Mutational analysis of a nanobody designed against Imm1

The target was the immunity protein Imm1 from Pseudomonadota, possibly a single domain of it. The site combined a loop bearing proline and phenylalanine residues with a neighbouring strand and helix. None of the binders described here was made or assayed, and all structures and effects on binding were computed.

Target sequence: MSDVIFVVETEERALTVYPGEAEAVAYCEGLDVEAAVWLFWASDGSPLQPEFTIPNTRGGFIVGNGTYHLVPAAPDHHAPLSEALDEILRLEPNPFFGSLGDIRTHLRRDAG

Starting nanobody sequence: QWQLVESGGGLVQAGGSLRLSCTASGFTDTIDYMGWYRQTAGNEREWVAFIDTDGDARYADSVEGRFTISRDNAKNTVYLQMNSLKPEDTAVYYCAAWQITSRGRPYDLYWGQGTPVTVSS

Co-folded model of the target and the binder:
């Protein structure tokens, strides 16, 4: 279970946990990702950012989500999850972690 | 219509054992994860244990080593074997079922009605 993806919806400040990148990317639409609605972290809490292979489309009558995958984020893109947890208001019920405190403990063990 | 039917709760002395079960029926798709939460009066539901279709299990730190979760996929049934019970394990235990979805939410989450467990000192 070590390959989870942590995702925060920035407006609601709600944390969701996905079993892998494919699931996280399928749920978080490219237009919203580009608009910084969603922020991503790897299982060790390191920040991830989208890398689009097909850009989003914004036209007069056509709006379409692009295609992206997750790569390590640039150093100043967003903070590691250990720091970002201070701003998170709730954890969505999920099969991996019972509380934000459990996630802090997990991140401390992985960070050493 | 879907159902989660729990059984096995009751009264037991500290140090004793109980086995909870929960059978799922009426679900049209695979239940990706099944598990248990518990709740004491005045508190939020506490995550206890969780298992996927491959049998990979996770436990809350407070129960690891004492509780064992298992699953029979053919019967859509999850079990929680609770050993070395302590008074702080007293709670209503809720079966939970998660299905991964791409529709508007990361998971569809279903709850049972709860089965009370009392551990007397």
């Amino acid at each position: 279970m070590s390959d989870v993806i942590f995702v925060v919806e920035t407006e609601e400040r709600a944390l969701t946990v996905y079993p892998g990148e494919a699931e996280a990317v399928a749920y978080c639409e490219g237009l919203d990702v580009e608009a910084a609605v969603w922020l991503f972290w790897a299982s060790d809490g390191s920040p991830l950012q989208p890398e689009f292979t097909i850009p989003n489309t914004r036209g007069g009558f056509i709006v379409g989500n692009g295609t992206y995958h997750l790569v390590p984020a640039a150093p100043d893109h967003h903070a590691p999850l250990s720091e970002a947890l201070d701003e998170i208001l709730r954890l969505e019920p999920n099969p991996f972690f019972g509380s934000l405190g459990d996630i802090r403990t997990h991140l401390r063990r992985d960070a050493g | 219509q879907w159902q989660l039917v729990e059984s096995g709760g009751g009264l037991v002395q500290a140090g004793g054992s109980l086995r909870l079960s929960c059978t799922a029926s009426g679900f049209t798709d695979t239940i990706d994860y099944m598990g248990w939460y518990r709740q004491t009066a005045g508190n939020e539901r506490e995550w206890v244990a969780f298992i996927d279709t491959d049998g990979d299990a996770r436990y809350a730190d407070s129960v690891e080593g004492r509780f064992t979760i298992s699953r029979d996929n053919a019967k859509n049934t999850v079990y929680l074997q609770m050993n070395s019970l302590k008074p702080e394990d007293t709670a209503v235990y809720y079966c939970a079922a998660w299905q991964i979805t791409s529709r508007g939410r990361p998971y569809d989450l279903y709850w049972g009605q709860g089965t009370p467990v009392t551990v007397s000192s």

Numbering ran sequentially along each chain, without an antibody scheme. Initially, binder Tyr33, Trp47, Phe50, Arg58, Trp98 and Leu109 gathered around the target loop spanning Pro93 to Gly98, while part of CDR3 reached target Thr16, Tyr18, Pro19 and Tyr27. Each variant was built from, and compared with, the best design so far, termed the parent sequence.

1. Tryptophan in place of both Gly104 and Pro106 in CDR3 gave a large predicted loss. The glycine backbone had hydrogen-bonded to target Tyr27, and the proline had rested against target Thr16, Tyr18 and Tyr27. The variant could not be placed reliably, perhaps because two bulky rings crowded this turn.

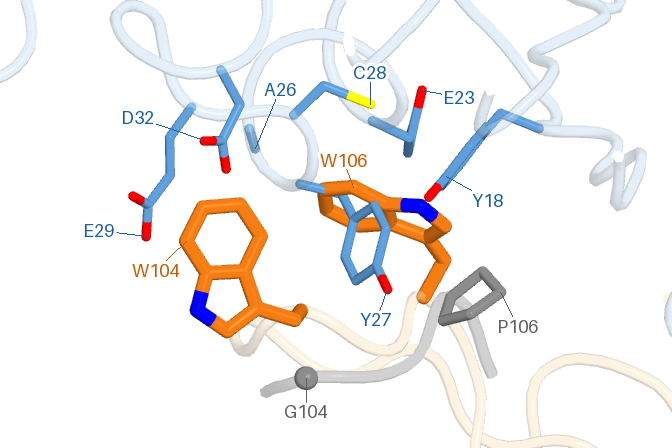
Tryptophan in place of Gly104 and Pro106, overlaid on the parent pose near target Tyr18 and Tyr27, with old side chains gray, new ones orange and target residues blue. Only one of the repeated predictions is pictured each time, with dashes for its possible hydrogen bonds; only those that persist from model to model count as bonds in the text.

2. With asparagine in place of Arg58 in CDR2, computed binding went up sharply. Asparagine kept contact with target Met1 and Phe96 but lacked arginine's hydrogen bond to the Phe96 backbone. Binder Asp61, in the framework, gained a backbone hydrogen bond to target Asp102 despite their like charges, while binder Phe50, Gly104 and Pro106 each gave up some contact. Removing the long, charged side chain may have let the framework settle closer. This variant became the parent sequence.

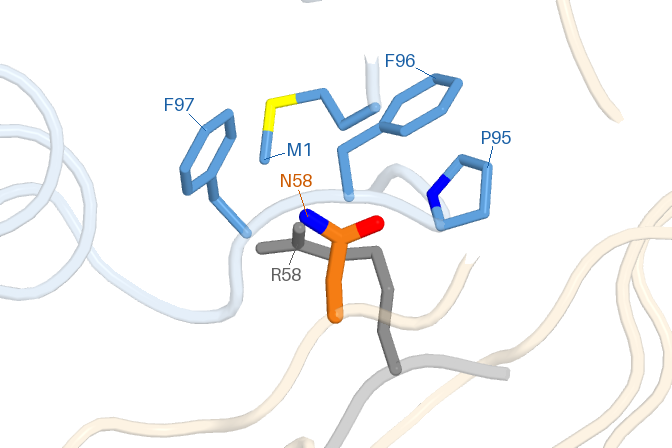
Asparagine in place of Arg58, beside target Met1 and Phe96.

3. Methionine in place of Phe50 (CDR2) and tyrosine in place of Ile100 (CDR3) were expected to hurt. Methionine lay against target Pro95, and tyrosine kept contact with target Pro19 while bonding to the target Glu23 backbone. However, binder Trp47 lost its hold on target Asn94 and Pro95, which may have outweighed these additions.

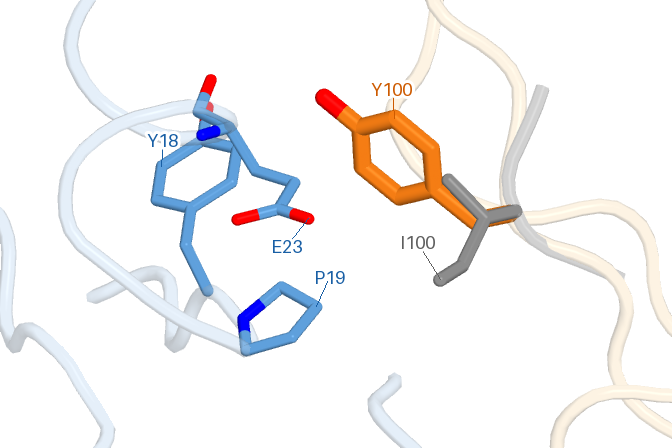
Tyrosine in place of Ile100, near target Pro19 and Glu23.

4. Lysine in place of both Arg103 and Arg105 in CDR3 left computed binding essentially unchanged. Position 103 lost a glancing contact with target Tyr27, and position 105 lost its backbone hydrogen bond to that residue. Neither interaction appeared essential in this charge-preserving exchange.

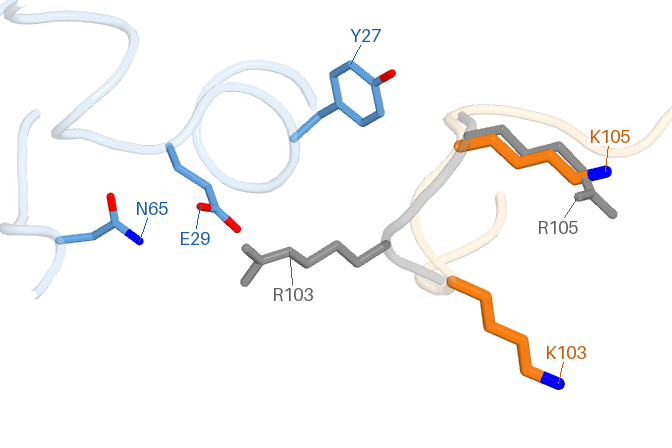
Lysine in place of Arg103 and Arg105, with target Tyr27 and Glu29.

5. Leucine in place of Thr101 and asparagine in place of Tyr107, both in CDR3, produced a predicted loss. The threonine's backbone hydrogen bond to target Tyr27 disappeared. The tyrosine had bonded to the target Val17 backbone and covered target Pro19, Asn94 and Pro95, whereas asparagine met only target Glu92. Either mutation could have been responsible.

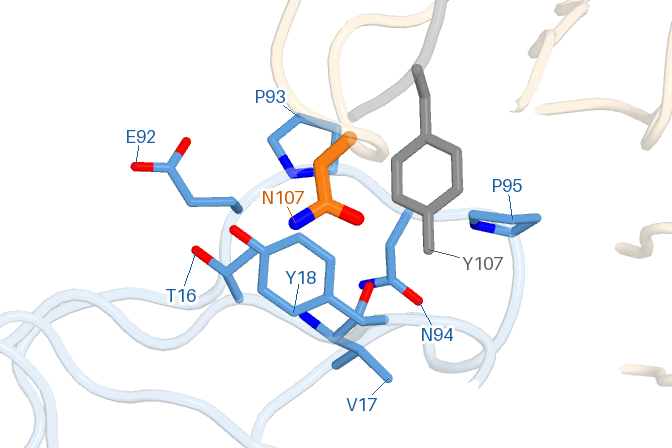
Asparagine in place of Tyr107, near target Val17, Glu92 and Pro95.

6. Isoleucine in place of Asn58 sent computed binding down steeply. Asparagine had contacted target Met1 and Phe96, but the variant had no dependable binding orientation. A side chain branching next to the backbone may have fitted poorly, despite these nonpolar neighbours.

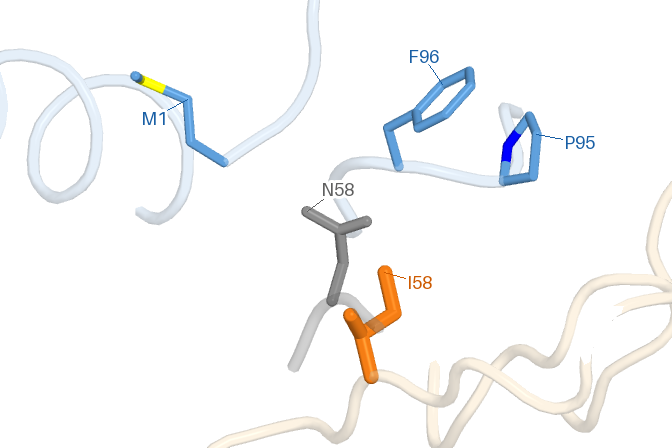
Isoleucine in place of Asn58, beside target Met1 and Phe96.

7. Histidine in place of Tyr107 was expected to hurt greatly. The bond to target Val17 vanished, and the smaller ring only grazed target Thr16, Glu92 and Pro93. The binder shifted, gaining a salt bridge from its Asp61 to target Arg109 but losing hydrogen bonds to target Asn94 and Asp102. Histidine was probably too short to bridge the target's strand and loop.

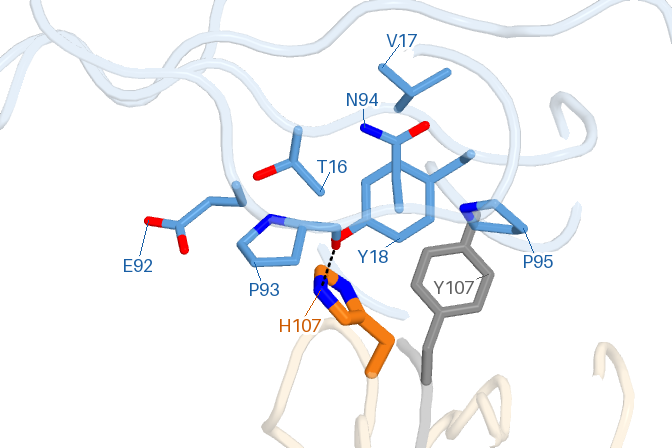
Histidine in place of Tyr107, near target Thr16, Val17 and Pro93.

8. Valine in place of Tyr33 (CDR1), with aspartate in place of Pro106, caused a large predicted loss. The tyrosine had leaned on target Pro95 and Phe96, and the proline on target Tyr18. No reliable complex emerged, and the effects of removing the aromatic ring and adding a charge could not be separated.

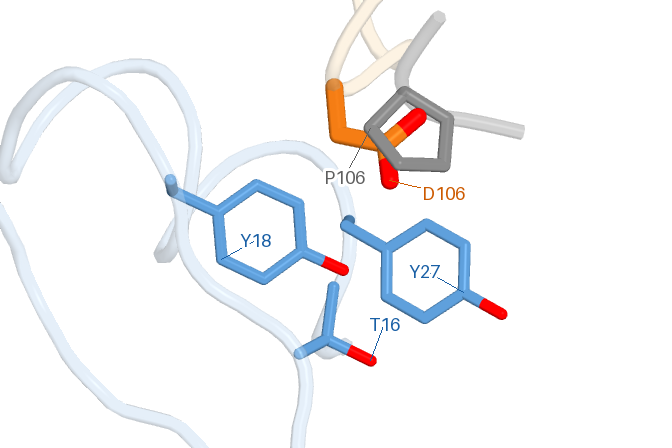
Aspartate in place of Pro106, with target Thr16, Tyr18 and Tyr27.

9. With leucine in place of Tyr33, computed binding fell markedly. The variant could not be positioned with confidence, suggesting that hydrophobicity alone did not replace a flat ring against target Pro95 and Phe96.

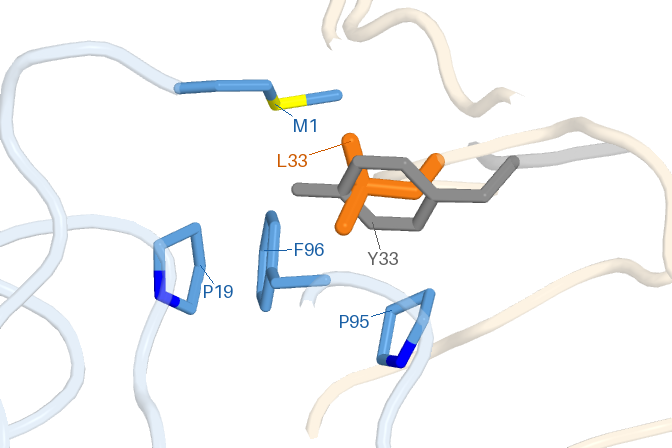
Leucine in place of Tyr33, near target Pro95 and Phe96.

10. Histidine in place of Arg105 made little predicted difference. The backbone hydrogen bond to target Tyr27 gave way to a marginal contact, so both that bond and the arginine's charge seemed dispensable.

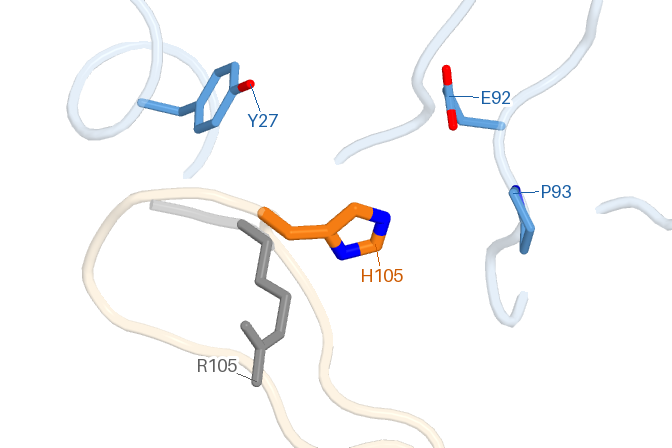
Histidine in place of Arg105, with target Tyr27, Glu92 and Pro93.

11. Arginine in place of Tyr33 was expected to hurt severely. No trustworthy complex was obtained. Like leucine, arginine lacked the aromatic ring that probably suited target Pro95 and Phe96, and it also brought charge to a nonpolar patch.

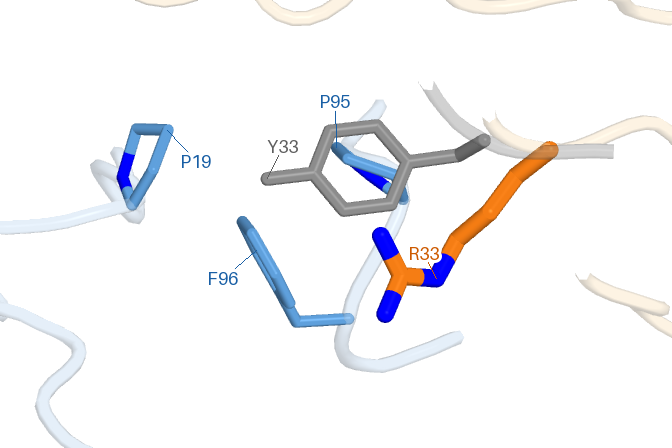
Arginine in place of Tyr33, near target Pro95 and Phe96.

12. Valine in place of Tyr107 led to a large predicted loss. Valine made no lasting target contact, and the binder moved, parting its Asp61 from target Asp102. The short side chain presumably could supply neither the ring's packing nor its hydroxyl's reach to target Val17.

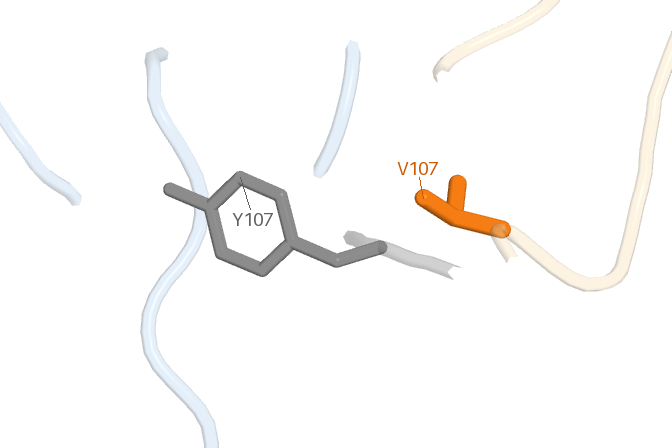
Valine in place of Tyr107, with the parent overlaid on the variant's pose and no target residue near enough to draw.

13. Phenylalanine in place of Asn58 was predicted to be about neutral, and asparagine was retained. The ring likewise contacted target Met1 and Phe96, and binder Trp47 gained a hydrogen bond to the target Pro95 backbone. Size alone therefore seemed unlikely to explain the results with arginine and isoleucine.

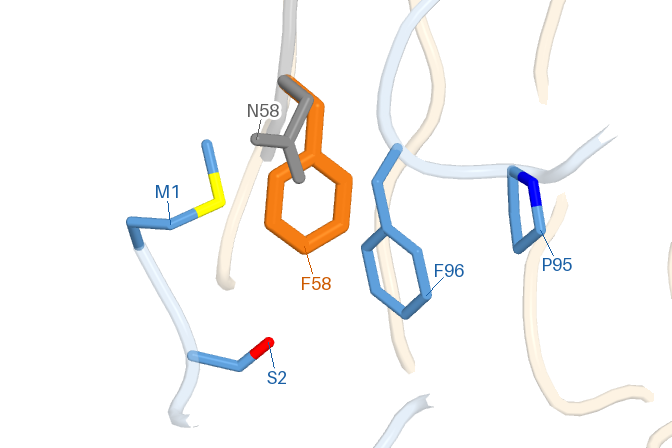
Phenylalanine in place of Asn58, beside target Met1 and Phe96.

14. With glutamine in place of Arg103, computed binding stayed about level. Arginine had only brushed target Tyr27 and glutamine made no persistent contact, consistent with a peripheral position in this parent sequence.

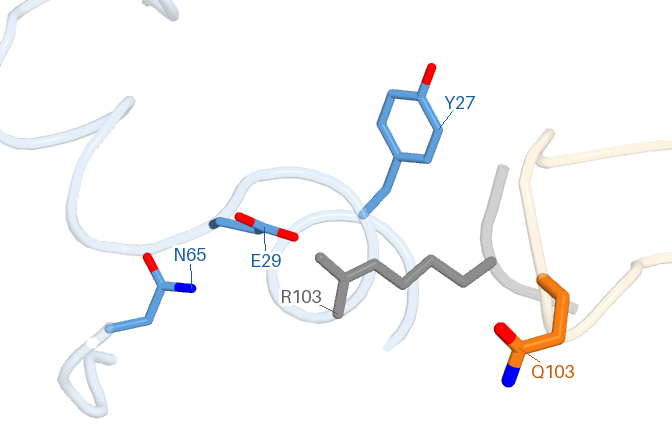
Glutamine in place of Arg103, with target Tyr27 and Glu29.

15. Leucine in place of Asp56 (CDR2) and histidine in place of Tyr107 drove computed binding far down. Aspartate had scarcely reached target Met1, and neither new residue engaged the target steadily. Given variant 7, losing the tyrosine was probably sufficient.

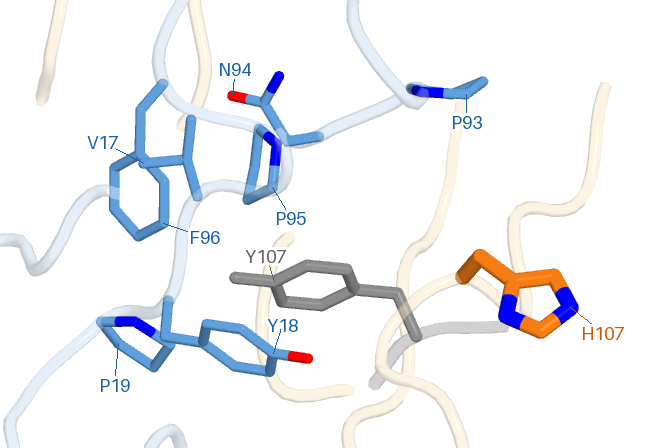
Histidine in place of Tyr107, near target Val17, Pro19 and Pro95.

16. Glutamine in place of Pro106, together with methionine in place of Tyr107, was expected to hurt. Glutamine lost the proline's contact with target Tyr18. Methionine met that residue instead, perhaps a partial compensation, but did not reproduce the tyrosine's link between target Val17 and Pro95.

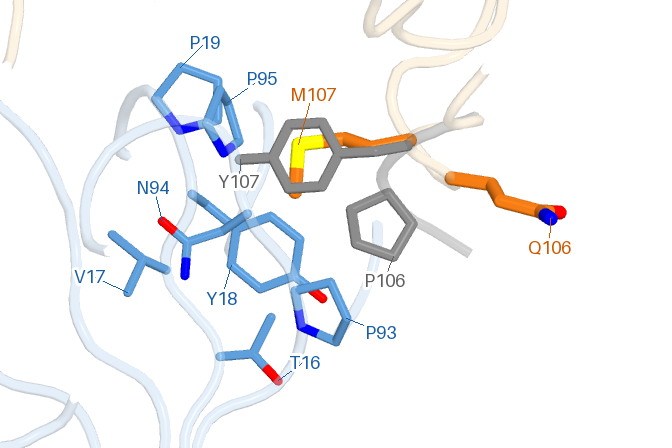
Glutamine in place of Pro106 and methionine in place of Tyr107, near target Val17, Tyr18 and Pro95.

17. Isoleucine in place of Phe50 and histidine in place of Tyr107 gave a large predicted loss. Phenylalanine had only skimmed target Pro95, and the variant's placement was too uncertain to assign contacts. Histidine had been damaging alone, so isoleucine's share remained unknown.

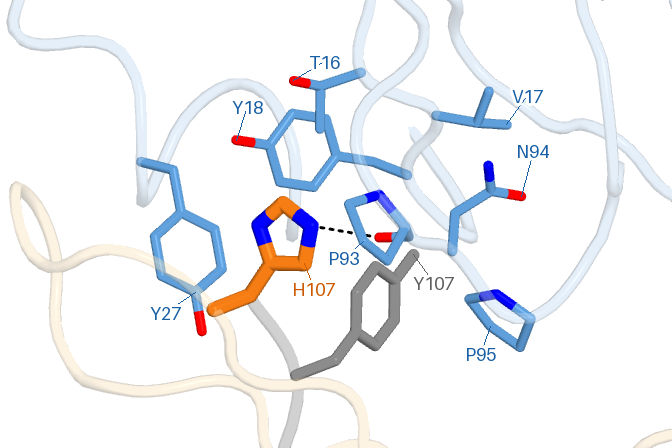
Histidine in place of Tyr107, with target Val17, Asn94 and Pro95.

18. Phenylalanine in place of Trp98 and proline in place of Gly104, both in CDR3, gave a large predicted gain. The smaller aromatic ring kept contact with target Pro93, Asn94 and Pro95, while the proline backbone hydrogen-bonded to target Tyr27, which glycine had merely grazed in the parent. Binder Arg103 now lay against that tyrosine and bonded to the target Ala26 backbone, and binder Phe50 closed onto target Pro95. Proline may have stiffened the turn favorably, although neither mutation was examined alone. Both entered the parent sequence.

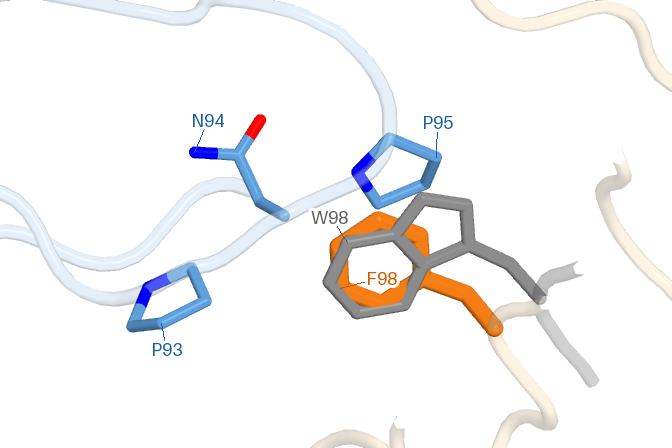
Phenylalanine in place of Trp98, beside target Pro93, Asn94 and Pro95.

19. With glycine in place of Asp56 and arginine in place of Tyr107, computed binding dropped substantially. Position 56 had no stable target contact before or after. Arginine lost the tyrosine's interactions with target Val17, Asn94 and Pro95, making it the likelier cause, and binder Asp61 separated from target Asp102 and Thr105.

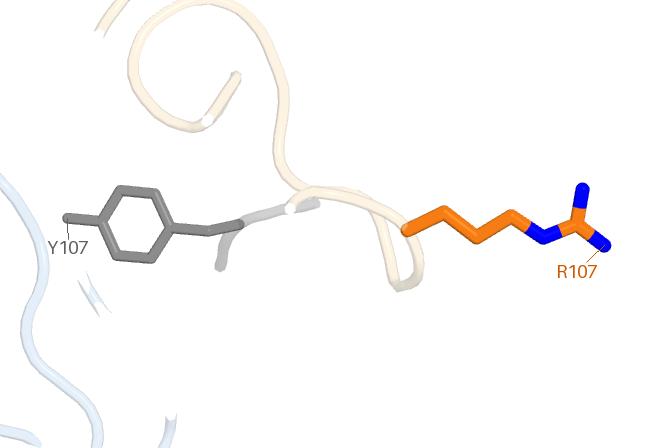
Arginine in place of Tyr107, with the parent overlaid on the variant's pose and no target residue near enough to draw.

Variant 18 was the best overall, carrying asparagine in place of Arg58, phenylalanine in place of Trp98 and proline in place of Gly104. Its interface was modelled with confidence, and its predicted gain over the start was large.

Final sequence: QWQLVESGGGLVQAGGSLRLSCTASGFTDTIDYMGWYRQTAGNEREWVAFIDTDGDANYADSVEGRFTISRDNAKNTVYLQMNSLKPEDTAVYYCAAFQITSRPRPYDLYWGQGTPVTVSS

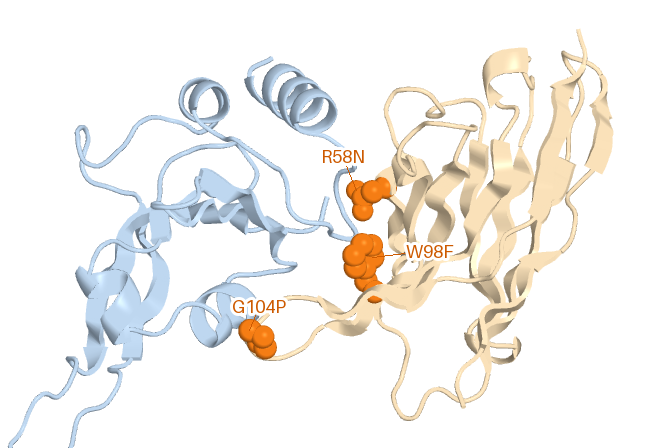
The final complex, with the target pale blue, the binder pale orange and side chains differing from the start as orange spheres.

Overall, the predictions favored aromatic side chains around target Pro95, supplied by binder Tyr33, Trp47, Phe50, Phe98 and Tyr107. The evidence was strongest for Tyr33 and for Tyr107, which also bonded to the target Val17 backbone: every variant replacing either fared worse. At binder position 58, they favored an uncharged residue without branching next to the backbone, either asparagine or phenylalanine, with nearby Asp61 meeting the target helix at Asp102 and Thr105.

In CDR3, they favored Phe98 paired with Pro104, and Pro106 retained against target Tyr18. Binder positions 103 and 105 tolerated polar substitutions, although these were examined before Arg103 formed its final salt bridge with target Glu29. The predictions argued against aliphatic or charged replacements for either key tyrosine, histidine at 107, arginine or isoleucine at 58, and paired tryptophans in the CDR3 turn.